The starting design is a nanobody modelled against an archaeal dCTP deaminase, with all three CDR loops resting on a patch of strands and loops.

Target: MLSDSTILELIKNGKLVIENFIEDNITPNGYDVRVDEIFVEGLNNTFNIGSKKFFIVSTVEYFKFPEDIAGQIWLRTTWARKGIITGAGLIDAGFEGKLNIMSFNSSEKDLRIERGERYAQVIFIRLDKKPILPYGKRSGHYFGQSGIIR

Starting design: EVQLVESGGGVVQPGGSLRLSCAASGFIISLRSMYWYRQAAGIERELIASINIGGYTLYVDSVKGRFTISRDNSENTMYLQMNSLRAEDTGLYYCASYEHNLELWVGGTKRYWGQGTLVTVSS

Computed backbone of the complex, before any changes:
């Protein structure tokens, strides 16, 4: 797990790219991503999440991970205390894109999440070695494809 | 085919105003979030403003209160009204949109850029 000093060094030397980066969102051991869009049943026209509804949070930040660093997504306690549950969020080394964070309002109440609020902390994990087949170069029918296997 | 075309850039004095336009084709702008980025020389593009389907806006602190994002759904066009312009606002301005594949956890984002329009703030 990388500390703030290592994360900032990687950003400074261009190995880790976080577009729309806010330095104040750096934590001791991660980075707090912000809400850009919320999708409920595929629609992103509201920031109110009904009781017992699945939703997806898309982040303001756009990432380019180096090929030797993976990530994990951890929901901030602010939202966990209100009954939001997230799915496990593994970010493969070499990932590029916005994060889509699968979420569920497990509470009995409608919840509101404002655009631009910090939602989850990304932690960064250095691999022991660069993978043989980095993200985007995998001979794989599950990444970057719509489900066709030869 | 998705296309974004910016216009309205030019040379303006500090304290002046410009209105940028982003004409969209290949999708309906009222059905997607739309974004303005700018790129100063030697710097990465930065998000400065965005507007979602519901009309919720986001601005970075450096432009808040001076810039206003809007759109005209009948013309399928997004606008950026820039007031009280400063020398540091000089740069290329891009509009952007994203298409999300919500079936994929990772790698499900397609990004569309315009060609950019140049804004120069000089005395």
């Amino acid at each position: 797990m990388l500390s703030d000093s290592t994360i900032l060094e990687l950003i400074k030397n261009g190995k880790l790219v976080i577009e729309n980066f806010i330095e104040d969102n750096i934590t001791p051991n991660g980075y707090d991503v912000r809400v850009d869009e919320i999708f409920v049943e595929g629609l992103n026209n509201t920031f109110n999440i009904g009781s017992k509804k699945f939703f997806i949070v898309s982040t303001v930040e756009y990432f380019k991970f180096p090929e030797d660093i993976a990530g994990q997504i951890w929901l901030r306690t602010t939202w966990a205390r209100k009954g939001i549950i997230t799915g496990a969020g593994l970010i493969d080394a070499g990932f590029e894109g916005k994060l889509n964070i699968m979420s569920f309002n497990s509470s009995e109440k409608d919840l509101r999440i404002e655009r631009g609020e910090r939602y989850a902390q990304v932690i960064f994990i250095r691999l022991d070695k660069k993978p043989i087949l980095p993200y985007g170069k995998r001979s794989g029918h599950y990444f970057g494809q719509s489900g066709i296997i030869r | 085919e998705v296309q974004l075309v910016e216009s309205g850039g030019g040379v303006v004095q500090p304290g002046g105003s410009l209105r940028l336009s982003c004409a969209a084709s290949g999708f309906i702008i009222s059905l997607r979030s739309m974004y303005w980025y700018r790129q100063a020389a030697g710097i990465e593009r930065e998000l400065i403003a965005s507007i979602n389907i519901g009309g919720y806006t986001l601005y970075v602190d450096s432009v808040k209160g001076r810039f206003t994002i809007s759109r005209d759904n009948s013309e399928n066009t997004m606008y950026l009204q820039m007031n009280s312009l400063r020398a540091e606002d000089t740069g290329l301005y891009y509009c952007a949109s994203y298409e999300h594949n919500l079936e994929l956890w990772v790698g499900g984002t397609k990004r569309y850029w315009g060609q950019g329009t140049l804004v120069t703030v000089s005395s």

Residues are numbered sequentially along each chain, not by an antibody scheme. In CDR1, S33 and Y35 hydrogen-bond to target E37. In CDR2, I53, Y56 and L58 lie against target N44, F47 and R115. CDR3 covers target F39, I56 and Y62, and its R111 forms a salt bridge with target E19. All structures and binding effects here come from computation rather than measurement.

## Mutant 1

Problem: Can I order L58→V + Y98→V + L102→D without worrying about losing binding?

Solution: No, predicted binding drops sharply. Binder L58 originally touches target R115, Y98 meets target Y62 and K98, and L102 covers target F39 and I56. The mutant cannot be placed reliably. A carboxylate beside hydrophobic residues is plausibly costly, but any of these edits could contribute. The start remains the running best.

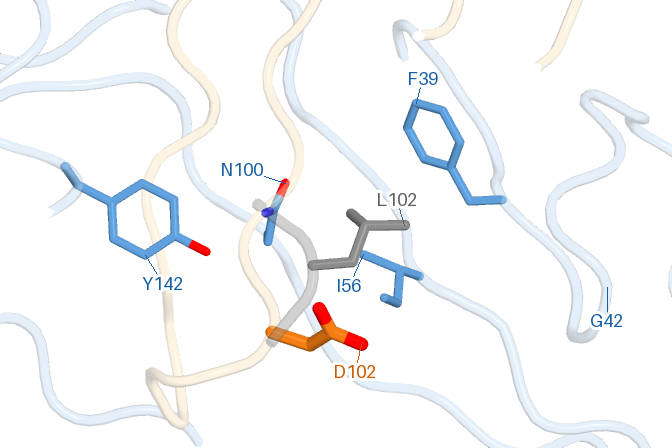
L102→D near target F39 and I56, with the old side chain gray, the new one orange and target residues blue. Here and below, any dashes link polar atoms that lie close in one sampled model; the discussion ignores those that don't recur across predictions.

## Mutant 2

Problem: Does the N52→T mutant hold on to the target more tightly?

Solution: Seemingly yes; predicted binding improves, and the edit is carried forward. Binder N52 only grazes target N44 and F47, whereas T52 rests against target R115. Threonine's methyl group may suit the aliphatic part of that arginine.

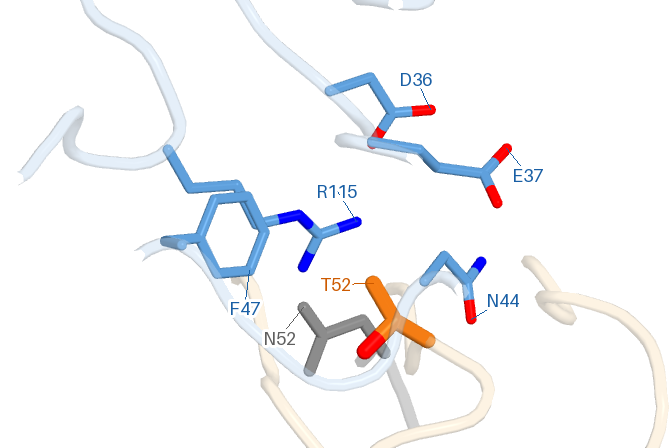
N52→T beside target N44, F47 and R115.

## Mutant 3

Problem: Could you tell me whether Y56→S tends to improve or spoil binding?

Solution: It is predicted to do neither, so the running best stays. Binder position 56 loses its ring contact with target F47 but keeps a backbone hydrogen bond to target R115. That bond needs no particular side chain, which may explain the tolerance.

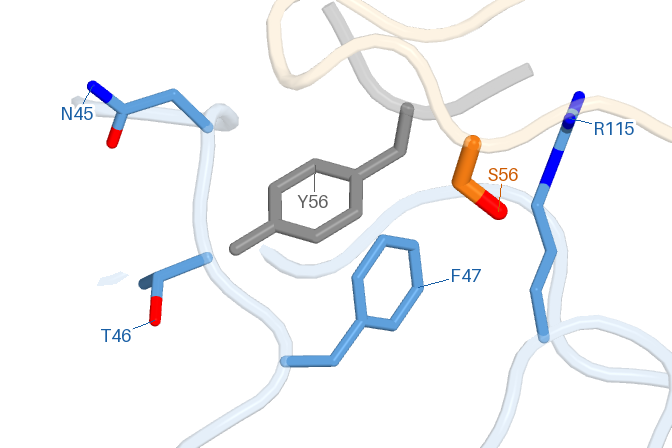
Y56→S near target F47 and R115.

## Mutant 4

Problem: Would S33→N + L102→N be preferred over the running best?

Solution: No, the running best is predicted to bind far better. There, binder S33 hydrogen-bonds to target E37 and N44, and binder L102 covers target F39 and I56. No dependable pose emerges for the mutant. Asparagine may be too bulky for the first site, too polar for the second, or both.

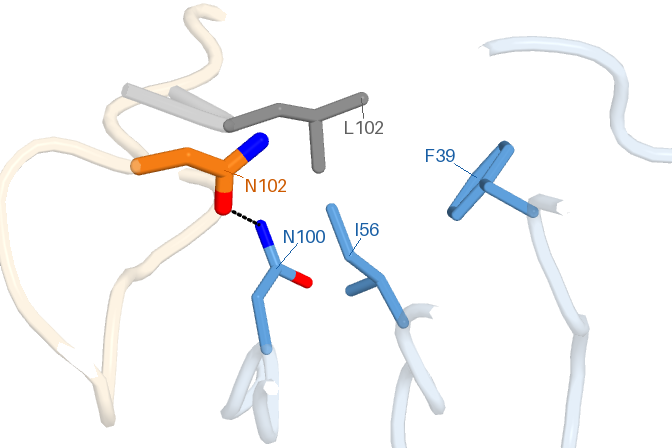
L102→N near target F39, I56 and N100.

## Mutant 5

Problem: Is R111→M deleterious to binding?

Solution: Yes, it is predicted to be, and it is not kept. Methionine still touches target Y62, adds a backbone hydrogen bond to it and removes a like charge near target K64, but the salt bridge to target E19 disappears. The pose shifts: binder T52 and I53 gain contacts, while binder Y35 loses its hydrogen bond to target E37. The salt bridge may help hold the nanobody in register.

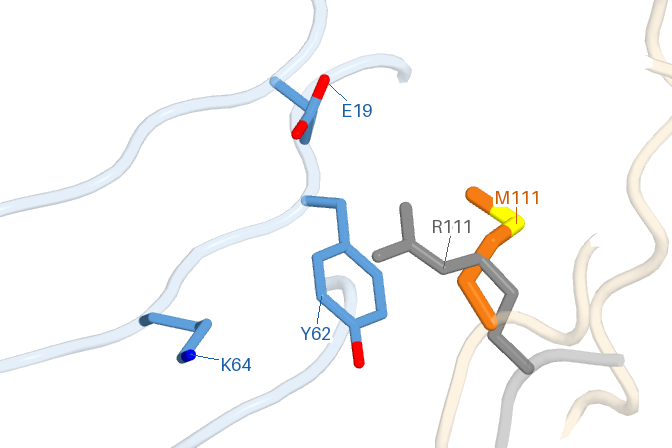
R111→M beside target E19, Y62 and K64.

## Mutant 6

Problem: Quick question: does Y35→H + Y56→Q + T109→Y make binding better?

Solution: No, computed binding is far worse, and the edits are dropped. In the running best, Y35 hydrogen-bonds to target D36, E37 and K98, Y56 touches target F47, and T109 bonds to the backbone of target K98. The mutant's placement is uncertain. Histidine may not reach tyrosine's partners, or a ring at 109 may crowd the interface.

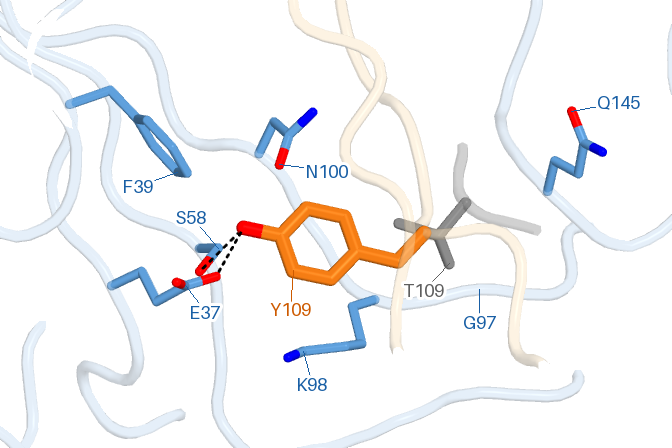
T109→Y near target G97, K98 and N100.

## Mutant 7

Problem: Can I order I53→S + Y56→S without risking binding?

Solution: Yes, binding is expected to improve, and both edits join the running best. Binder I53 merely leans on target N44, whereas S53 hydrogen-bonds to its side chain and backbone. Binder S56 keeps the backbone bond to target R115. Since Y56→S alone is neutral, the gain probably comes from giving the target asparagine a polar partner.

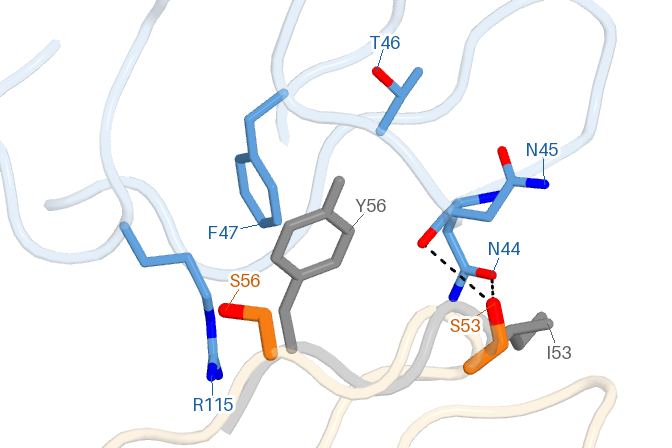
I53→S + Y56→S near target N44, F47 and R115.

## Mutant 8

Problem: Does H100→S + R111→H grip the target more tightly?

Solution: Seemingly not; its modelled grip loosens greatly, and the running best stands. Binder H100 hydrogen-bonds to target E37 and N100 and lies against target F39 and K98, while binder R111 pairs with target E19. The mutant has no trustworthy pose. Serine probably cannot span those contacts, and a shorter, mostly neutral histidine replaces arginine poorly, but the effects cannot be separated.

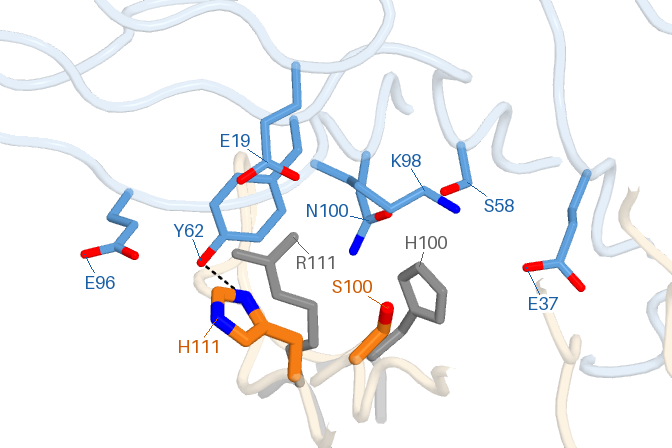
H100→S + R111→H near target E19, E37, Y62 and N100.

## Mutant 9

Problem: Could you say whether E103→D + W105→I + V106→P tends to improve or spoil binding?

Solution: It tends to improve predicted binding, and all three edits are kept. Binder position 105 moves from target G87 and A88 to A88 and N100. Where binder V106 touches target G89, P106 nestles against target L90, I91 and L99 and makes a backbone-to-backbone hydrogen bond with target N100. Position 103 has no lasting contact either way. Proline may set the loop against this hydrophobic patch, although no edit is isolated.

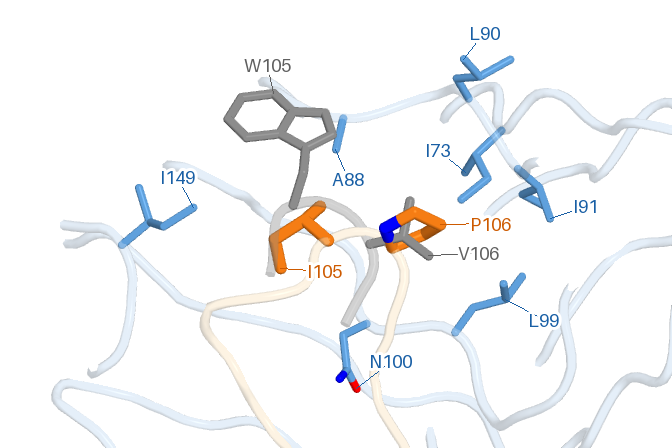
W105→I + V106→P near target A88, L90, I91, L99 and N100.

## Mutant 10

Problem: Would S33→Y + G54→P + G108→L be preferred for engaging the target?

Solution: No, the running best is computed to bind far better. Binder Y33 touches target E37, N44, F47 and R115 but lacks serine's hydrogen bond to E37. Binder P54 meets target N45, and binder L108 skims target N100. Elsewhere, binder Y35 loses its bond to target E37, and binder S53 its bond to the target N44 backbone. Added bulk or stiffness may disrupt this polar network.

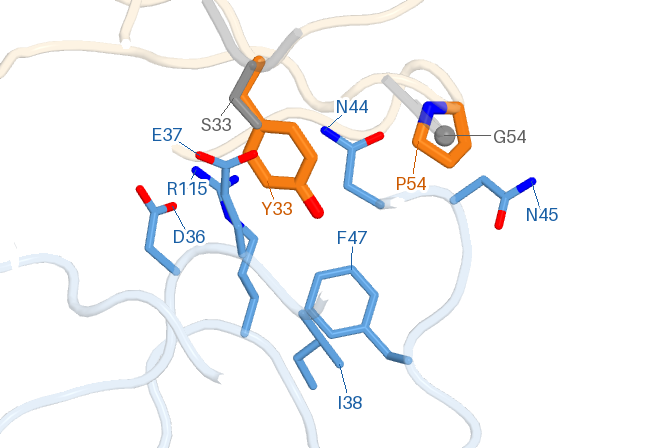
S33→Y + G54→P near target E37, N44, N45 and F47.

## Mutant 11

Problem: Is L102→Y deleterious to binding?

Solution: Yes, predicted binding weakens, so leucine stays. Tyrosine keeps target F39 and I56 and also reaches target N100, which binder I105 stops touching. Other contacts are gained, so contacts alone do not explain the loss. The larger, more polar side chain may fit less well.

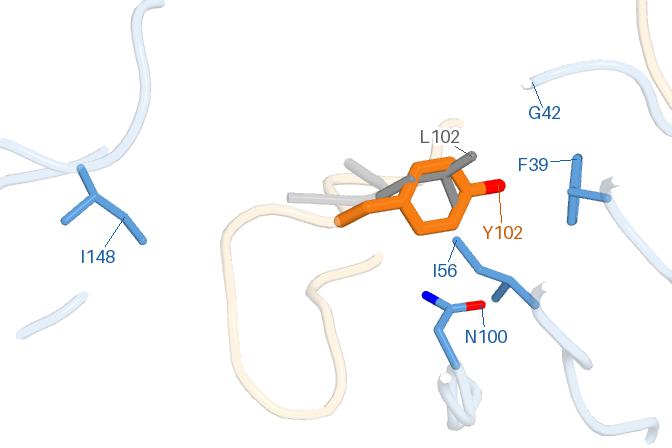
L102→Y beside target F39, I56 and N100.

## Mutant 12

Problem: Briefly, does L58→M make binding better?

Solution: No, predicted binding stays about the same, and the edit is not adopted. Both side chains lie against target R115, and their similar size and hydrophobicity probably make them interchangeable here.

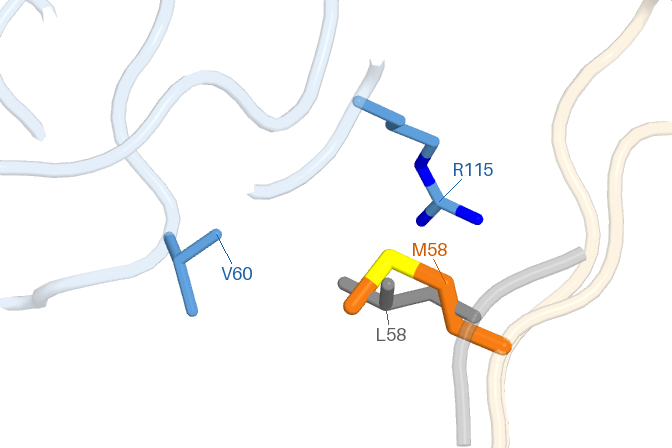
L58→M near target V60 and R115.

## Mutant 13

Problem: Can I order D103→Q without worrying about losing binding?

Solution: Yes, binding is expected to hold steady, leaving the running best unchanged. Neither residue contacts the target consistently, which probably explains why removing the charge matters little.

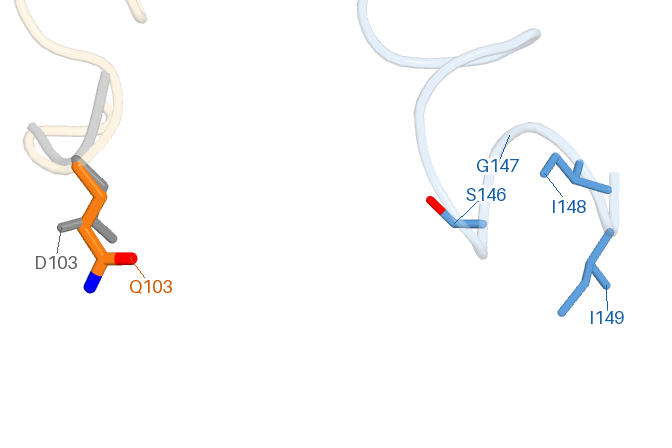
D103→Q near target S146, G147, I148 and I149.

## Mutant 14

Problem: Does D103→M + P106→T + R111→D hold the target more tightly?

Solution: Seemingly not; its predicted grip is far looser, and the edits are discarded. No convincing pose is found. The edits remove the proline resting on target L90, I91 and L99 and put an acid where binder R111 pairs with target E19. Lost packing and charge repulsion are likelier causes than the change at tolerant position 103.

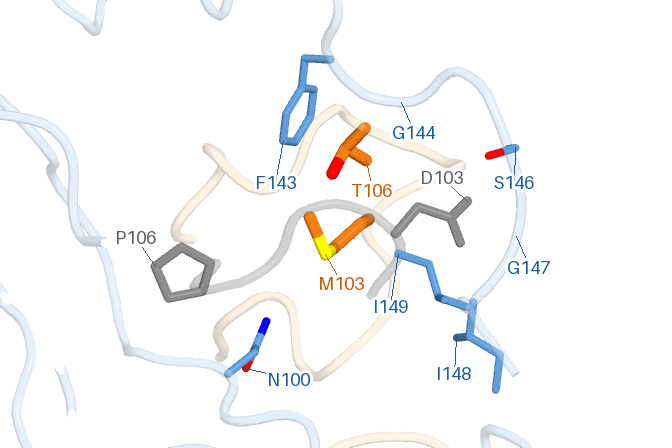
D103→M + P106→T laid onto the earlier design's pose, near target N100, F143 and I148.

## Mutant 15

Problem: Would you let me know whether L102→R tends to improve or spoil binding?

Solution: It tends to spoil predicted binding severely, so leucine is retained. Arginine still touches target F39 and I56 and adds target G42, so lost contact is not the explanation. More likely, holding a charge against this hydrophobic surface costs hydration without supplying a salt bridge.

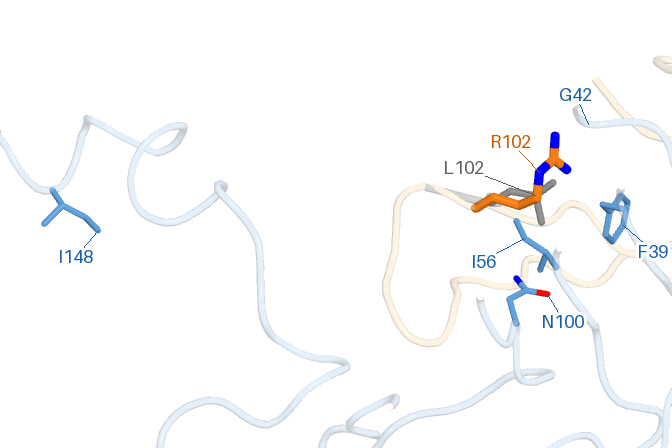
L102→R beside target F39, G42 and I56.

## What this target wants

The overall best is mutant 9, which differs from the start by N52→T + I53→S + Y56→S + E103→D + W105→I + V106→P. It is predicted to bind far better than the start, with moderate confidence in its modelled interface.

Final design: EVQLVESGGGVVQPGGSLRLSCAASGFIISLRSMYWYRQAAGIERELIASITSGGSTLYVDSVKGRFTISRDNSENTMYLQMNSLRAEDTGLYYCASYEHNLDLIPGGTKRYWGQGTLVTVSS

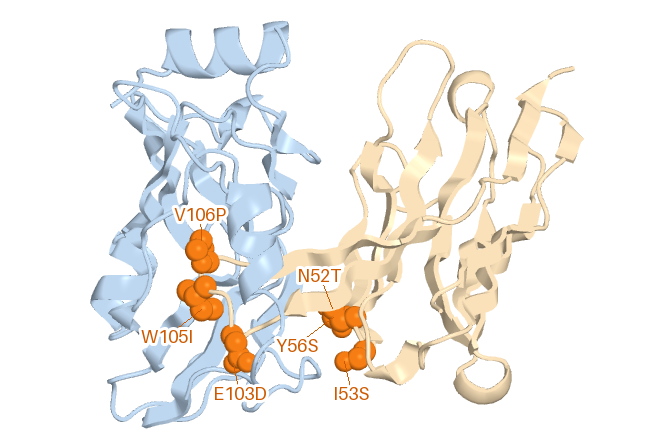
The final complex, with the target pale blue, the binder pale orange and side chains that differ from the start as orange spheres.

In CDR1 and CDR2, the predictions favor well-placed hydroxyls: binder S33 and Y35 facing target E37, S53 bonding to target N44, and T52 against target F47 and R115.

In CDR3, they favor aliphatic side chains on hydrophobic surfaces: binder L102 on target F39 and I56, and the I105 and P106 pair around target A88, L90, I91 and L99. They also favor arginine at binder position 111, opposite target E19. Binder Y98, H100 and T109 surround target K98 and look worth keeping, though each is changed only alongside other edits.

The binder tolerates tyrosine or serine at 56, leucine or methionine at 58, and aspartate or glutamine at 103. The predictions disfavor charge or a bulky polar ring at 102, loss of the positive charge at 111, and combinations that disturb the hydrogen bonds to target E37 and N44.